# A helical minibinder against a bacterial Aha1-like domain

The target is a bacterial protein containing an Activator of Hsp90 ATPase homologue 1/2-like C-terminal domain, and the sequence used may cover only one domain.

Target sequence: MPRLDRATTDVPATPAEVYAAFVDADALAEWLPPDGMRGELSDARLREGGGFTMTLHYPDGAGGHGKTTDDSDVSRVAIDELVEGERVVWGVEFDSDDPDNAGRMTMTWTFSANDAGGTRVAIDATDVPPGIDADAHQQGLEASLANLAARFPAS

Starting design, a 94-residue minibinder: LPEKDIGKSPEQIHIEGQMEEVQKPLAPYHKPQRALRREIRALIFMDVKALSEEERAARNARKTEVKAEIRPLAVKIRPWSIVLKELKRQLAAL

In silico complex, binder last:
Amino acid sequence: MPRLDRATTDVPATPAEVYAAFVDADALAEWLPPDGMRGELSDARLREGGGFTMTLHYPDGAGGHGKTTDDSDVSRVAIDELVEGERVVWGVEFDSDDPDNAGRMTMTWTFSANDAGGTRVAIDATDVPPGIDADAHQQGLEASLANLAARFPAS
Amino acid sequence: LPEKDIGKSPEQIHIEGQMEEVQKPLAPYHKPQRALRREIRALIFMDVKALSEEERAARNARKTEVKAEIRPLAVKIRPWSIVLKELKRQLAAL
């Protein structure tokens, strides 16, 4: 079976409102980094054929020593498709020397109206490099989705 | 020609061969690096509200230990990463 890393959430906002958070650089920088990690978005061109670079930093624990850029994960996101209120498709490449992290992962975000006046947001990650741990990736996707949902409080 | 090289120019084959040689000294570090990254992400994503004060302190201490283990790997990797980046640049210029 081909690997599929999938997560979903319900967001109390319209598909168009949720989609807007994917084409706003300030919004992306706030919601996409999983909770507990600090993210930086750079070189953003949020249109089809554009993309952005995401740098995720691991926070220091109590009594941490020294700082290096080696305590971060860097990826380049290409925006392959934007369909307002329906779908966003990213091609993601990790900046890693590990050949098991090589290749181009596809992230397909879909938005559909739910029965409560909100939106079901789904993310399907395919062509995931084998060096990307499935459980950790699932947890990260769920954390990002929780951040996205938190941008739209129910009342 | 080996089947992997069919359709490639001599220059491409040469650069790719050099990249394979750079991957040899890097290879021992990939698995430990993935393991440390997996562990630190698991620690970061713990529900800290469900942890006792002692458990939270142990989690924070382990995060610090894992980050400190990442550092010597990064020092060993960096010279080869620089060479690999240059070879990738050369390959893209073909």
């Amino acid at each position: 079976m081909p690997r599929l890393d999938r997560a979903t959430t319900d967001v109390p906002a319209t598909p168009a409102e949720v989609y807007a958070a994917f084409v706003d650089a300030d919004a992306l920088a706030e919601w996409l980094p999983p909770d507990g990690m600090r993210g930086e978005l750079s070189d953003a061109r949020l249109r089809e054929g554009g993309g952005f670079t995401m740098t995720l930093h691991y926070p220091d624990g109590a009594g941490g020593h020294g700082k290096t850029t080696d305590d971060s994960d860097v990826s380049r996101v290409a925006i392959d498709e934007l369909v307002e209120g329906e779908r966003v498709v990213w091609g993601v490449e990790f900046d890693s020397d590990d050949p098991d992290n090589a290749g181009r992962m596809t992230m397909t975000w879909t938005f559909s109206a739910n029965d409560a006046g909100g939106t079901r947001v789904a993310i399907d990650a395919t062509d995931v490099p084998p060096g990307i741990d499935a459980d950790a990736h699932q947890q990260g996707l769920e954390a990002s989705l929780a951040n996205l949902a938190a941008r739209f409080p129910a009342s | 020609l080996p089947e992997k090289d069919i359709g490639k120019s001599p220059e491409q084959i040469h650069i790719e061969g050099q990249m394979e040689e750079v991957q040899k000294p890097l290879a021992p570090y990939h698995k430990p690096q993935r393991a440390l990254r997996r562990e630190i992400r698991a620690l970061i994503f713990m529900d800290v509200k469900a942890l006792s004060e002692e458990e939270r302190a142990a989690r924070n201490a382990r995060k610090t230990e894992v980050k400190a283990e990442i550092r010597p790997l990064a020092v060993k990797i960096r010279p080869w990463s620089i060479v690999l980046k240059e070879l990738k640049r050369q390959l893209a210029a073909l």

The site consists mostly of loops. It is rich in aspartate, including Asp60, Asp73, Asp97 and Asp133, while Pro34, Met37 and Tyr58 offer nonpolar surface. The binder meets it with two helices.

Every structure and binding outcome here is computed, and none is measured. Each variant mutates one binder residue of the running best, initially the starting design, and is compared with it.

## 1. F45H

With F45H, predicted binding is weaker. Phe45, on the binder's first helix, rests against target Pro34, Met37, Gln139 and Gly140. The variant has no reliable bound structure, but a smaller, more polar ring probably covers this patch less well.

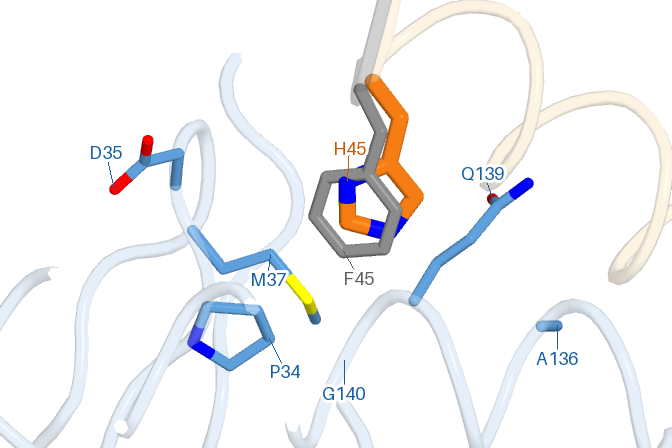
F45H near target Pro34, Met37, Gln139 and Gly140, with the old side chain gray, the new one orange and target residues blue. Only one of the repeated predictions is pictured each time, with dashes for its possible hydrogen bonds; a bond that most other predictions lack is treated as absent in the text.

## 2. I40L

I40L is predicted to be deleterious. Ile40, in the first helix, lies against target Tyr58, whereas leucine's contacts are uncertain because the variant cannot be placed reliably. The residues are isomers, which suggests that shape matters here as well as hydrophobicity.

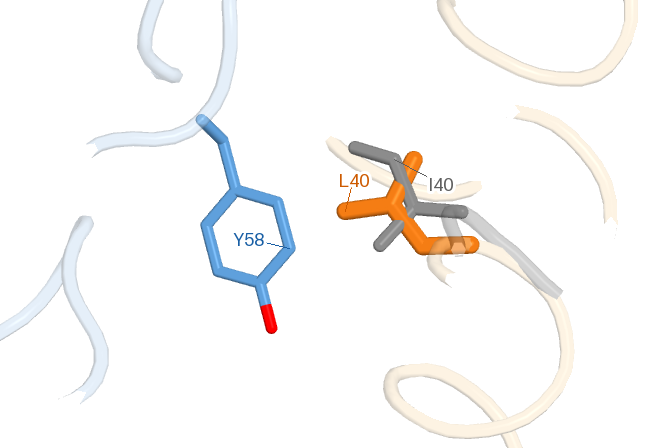
I40L beside target Tyr58.

## 3. S81H

The S81H mutation is disfavored by the calculation. Ser81, on the binder's second helix, hydrogen-bonds to target Asp97. No dependable complex emerges with histidine, whose ring may be too bulky for a position suited to a short hydroxyl side chain.

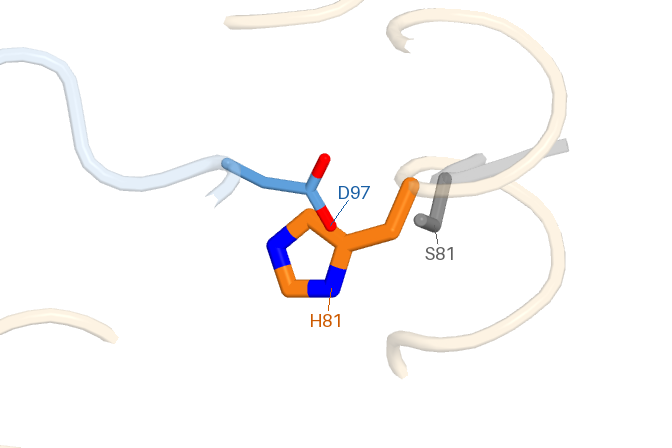
S81H near target Asp97, with the variant laid onto the earlier design's pose.

## 4. R41A

R41A is predicted to weaken binding. From the first helix, Arg41 lies along target Met37 and Tyr58 and forms a salt bridge with Asp73. The variant's placement is uncertain, but a methyl group presumably reaches neither the nonpolar surface nor the carboxylate.

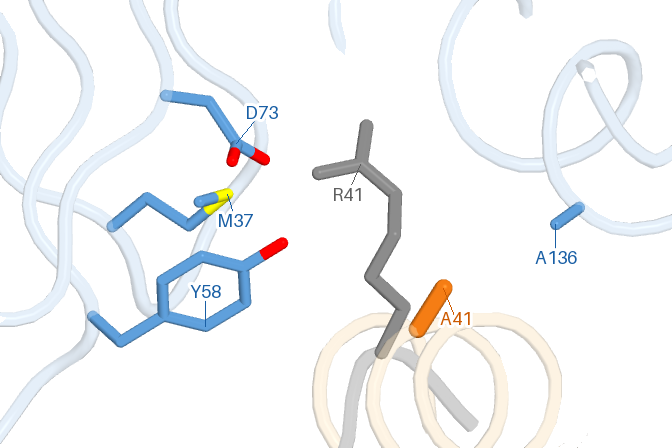
R41A among target Met37, Tyr58, Asp73 and Ala136.

## 5. R71E

Under R71E, the modelled interaction gets weaker. Arg71 of the second helix only grazes target His65, and the variant gives no trustworthy arrangement, so direct contacts explain little. The charge reversal may cause repulsion from the acidic site.

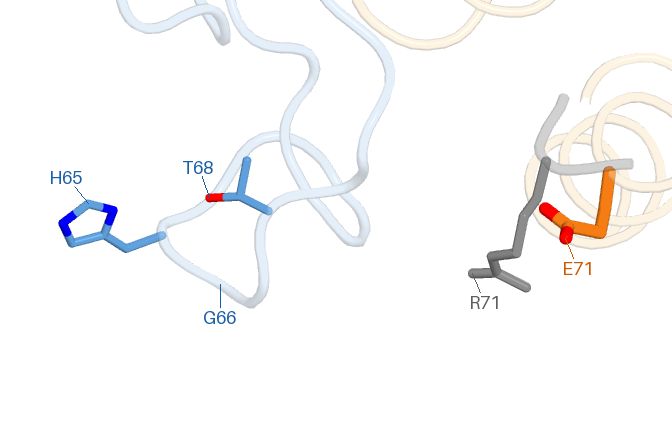
R71E near target His65, Gly66 and Thr68.

## 6. K63Y

With K63Y, predicted binding is stronger. Lys63, on the second helix, scarcely reaches target Pro59. Tyrosine hydrogen-bonds to that residue's backbone and lies along the target loop from Pro59 to Ala62. A flat ring tipped with a hydroxyl seems well matched to a loop whose small side chains leave the backbone accessible. This variant replaces the starting design as the running best.

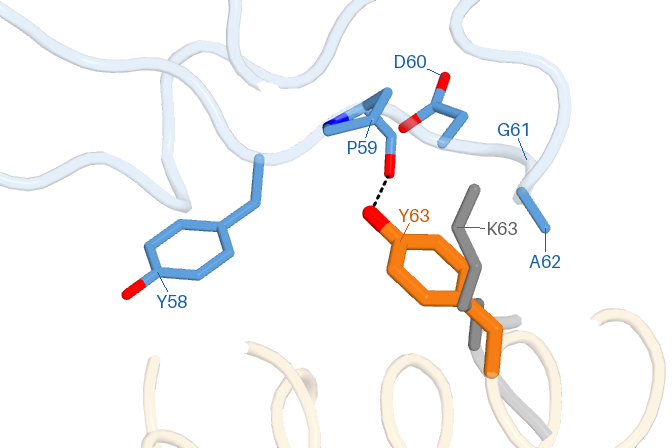
K63Y beside the target segment from Tyr58 to Ala62.

## 7. F45K

F45K is disfavored by the calculation. Binder Phe45 covers target Pro34, Gln139 and Gly140, while lysine merely brushes Gln139. Binder Arg41 also loses contact with target Ala136, and binder Lys67 loses its hydrogen bond to the backbone of target Tyr58. Together with F45H, this suggests that the patch prefers a large nonpolar side chain.

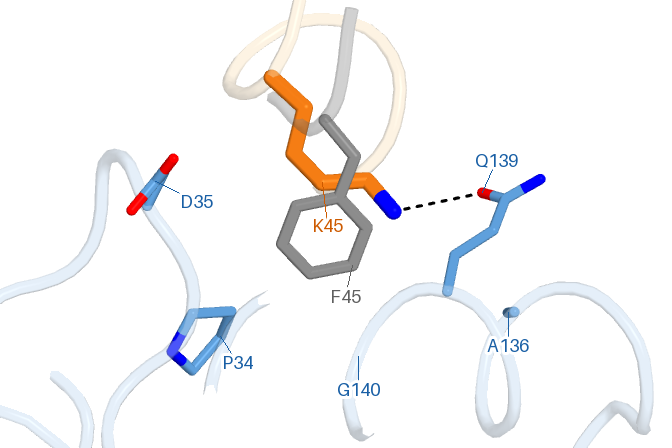
F45K near target Pro34, Ala136, Gln139 and Gly140.

## 8. R37K

R37K is predicted to be beneficial. In the first helix, Arg37 pairs with target Asp71 and Asp73, and lysine retains only the Asp73 salt bridge. Elsewhere, binder His30 gains a hydrogen bond to the backbone of target Asp97, and binder Lys67 and Ile70 settle against target Tyr58 and Asp71, respectively. The slimmer cation may let both helices seat better, outweighing the lost ion pair. R37K joins K63Y in the running best.

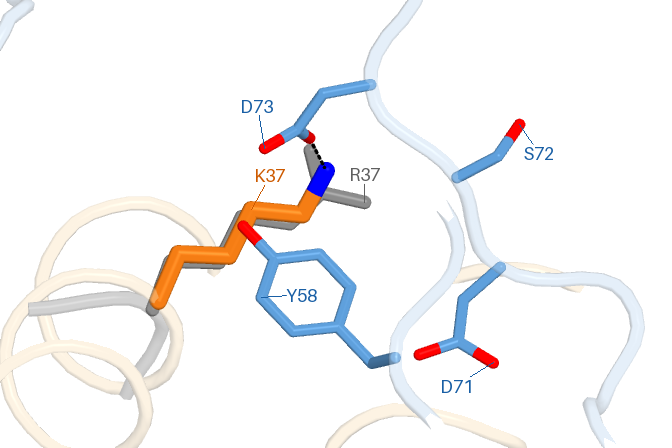
R37K with target Tyr58, Asp71, Ser72 and Asp73.

## 9. Y63H

After Y63H, predicted binding is weaker. Histidine still meets target Pro59 and Asp60, but lacks tyrosine's backbone hydrogen bond and its contacts with Gly61 and Ala62. Nearby packing shifts: binder Lys37 gains target Tyr58, binder Ile44 trades Tyr58 for Pro59, and binder Lys67 and Ile70 lose their packing against Tyr58 and Asp71. The shorter side chain apparently cannot span the loop.

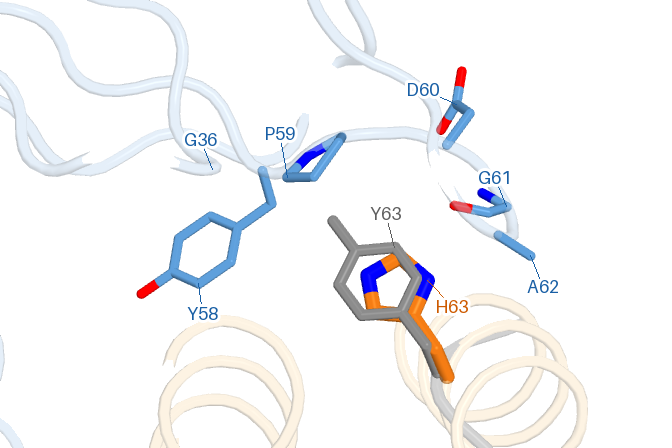
Y63H alongside target Pro59, Asp60, Gly61 and Ala62.

## 10. R59E

R59E makes the modelled interaction much weaker. Arg59, in the second helix, has only glancing contact with target Ala62 and Gly63, too little to explain so large an effect. The variant cannot be positioned with confidence. As with R71E, repulsion from the acidic surface is a plausible cause.

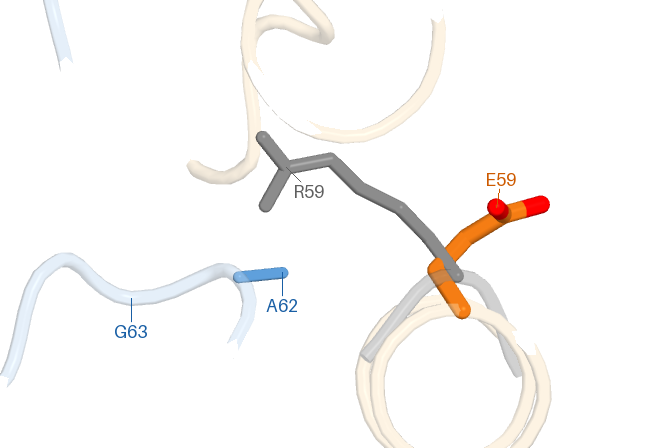
R59E near target Ala62 and Gly63.

## 11. K67L

K67L is predicted to be roughly neutral. Lys67, on the second helix, forms a salt bridge with target Asp60 and hydrogen bonds to Thr69 and the Tyr58 backbone. Leucine keeps only packing against Asp60, while binder Tyr63 loses that residue and binder Phe45 gains target Ala143. The polar bonds may barely repay the cost of shedding water. The running best retains lysine.

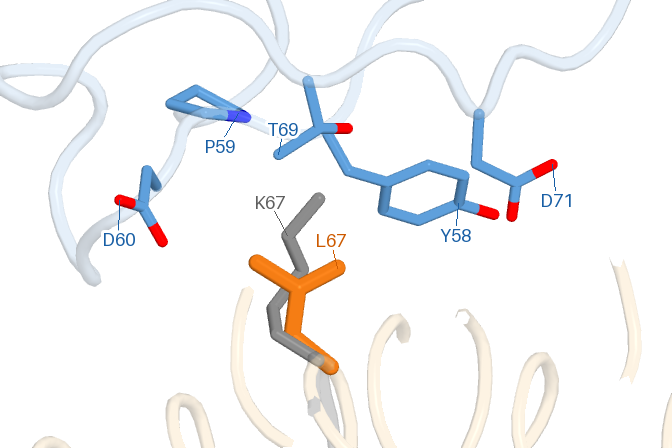
K67L among target Tyr58, Asp60 and Thr69.

## 12. I77R

I77R is predicted to strengthen binding greatly. Ile77, on the second helix, hardly reaches target Asp97, whereas arginine forms a salt bridge with it. Binder Ser81 also gains packing against Asp97, as does binder Lys37 against target Tyr58. A long cation probably supplies the charge partner that isoleucine cannot. The mutation is carried forward.

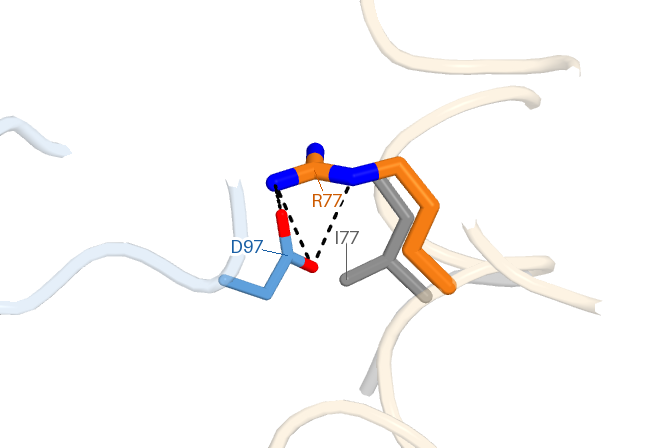
I77R beside target Asp97.

## 13. R41Y

With R41Y, predicted binding is essentially unchanged. Binder Arg41 now hydrogen-bonds to target Tyr58, pairs with Asp73 and contacts Ala136. Tyrosine lies against Met37, Tyr58 and Ala136 and hydrogen-bonds to Asp73, while binder Lys67 gains a hydrogen bond to the backbone of target Pro59. Read with R41A, this suggests that reach and a polar tip matter more here than charge. Arginine stays.

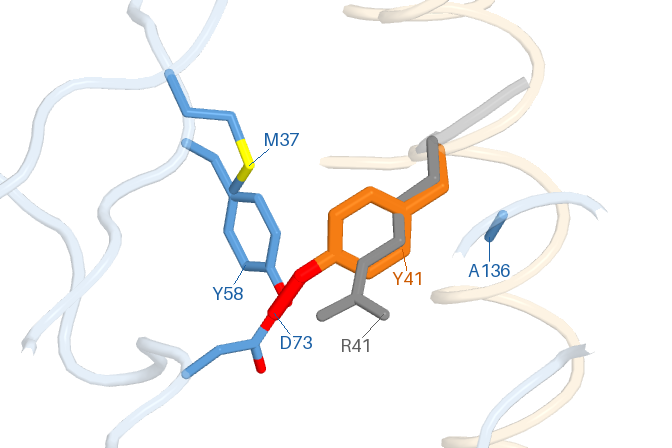
R41Y among target Met37, Tyr58, Asp73 and Ala136.

## 14. R38K

The calculation neither favors nor disfavors R38K. From the first helix, either residue rests against target Asp133 and forms a salt bridge with it, so either cation appears sufficient. The running best keeps Arg38.

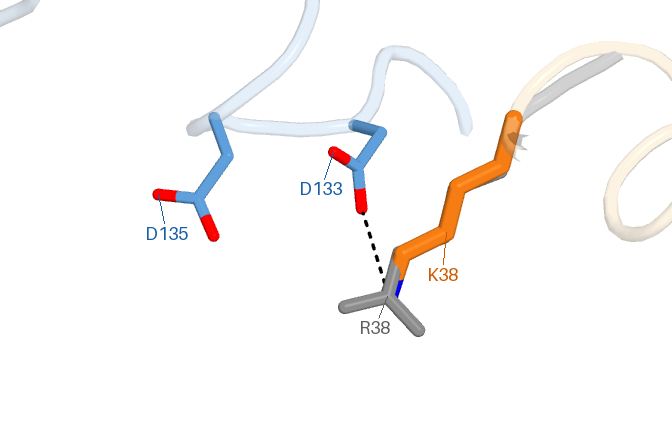
R38K near target Asp133 and Asp135.

## 15. I70M

I70M leaves the modelled interaction about the same. Both side chains contact target Asp71 from the second helix, and the more flexible methionine finds no new partner. The mutation is not retained.

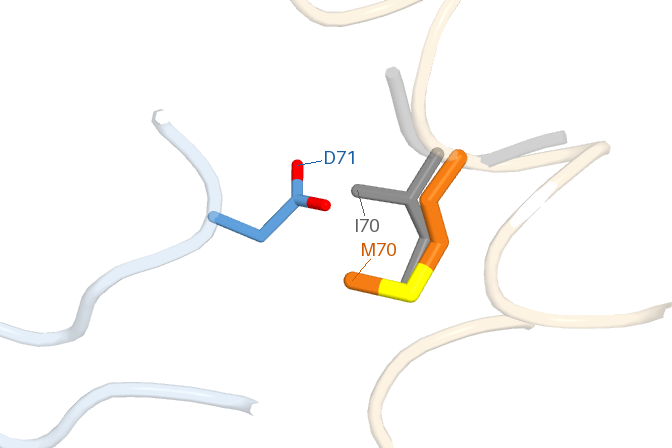
I70M beside target Asp71.

## The final design and the target's preferences

The overall best design carries R37K, K63Y and I77R, and its predicted binding is much stronger than that of the start, with a confidently modelled interface.

Final sequence: LPEKDIGKSPEQIHIEGQMEEVQKPLAPYHKPQRALKREIRALIFMDVKALSEEERAARNARYTEVKAEIRPLAVKRRPWSIVLKELKRQLAAL

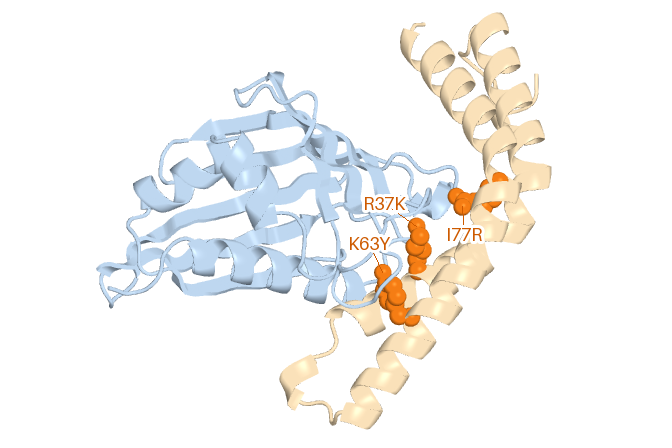
The final complex, with the target pale blue, the binder pale orange and side chains that differ from the start as orange spheres.

The predictions favor binder cations facing the target's aspartates: Arg77 at Asp97, lysine over arginine at position 37 opposite Asp73, and either at position 38 opposite Asp133. Binder Arg34 and Lys85 also form salt bridges, though no variant tests them.

They also favor well-fitted packing. Binder Phe45 covers the target patch around Pro34, Ile40 meets target Tyr58, and Tyr63 spans the target loop from Pro59 to Ala62. Binder position 41 accepts arginine or tyrosine, both long with polar tips, while positions 67 and 70 tolerate leucine and methionine, respectively.

The calculations argue against glutamate at binder positions 59 and 71, even at the interface's edge. They likewise disfavor polar replacements for Phe45, leucine at 40, histidine in place of the small Ser81, and shortening the side chain at 41 or 63.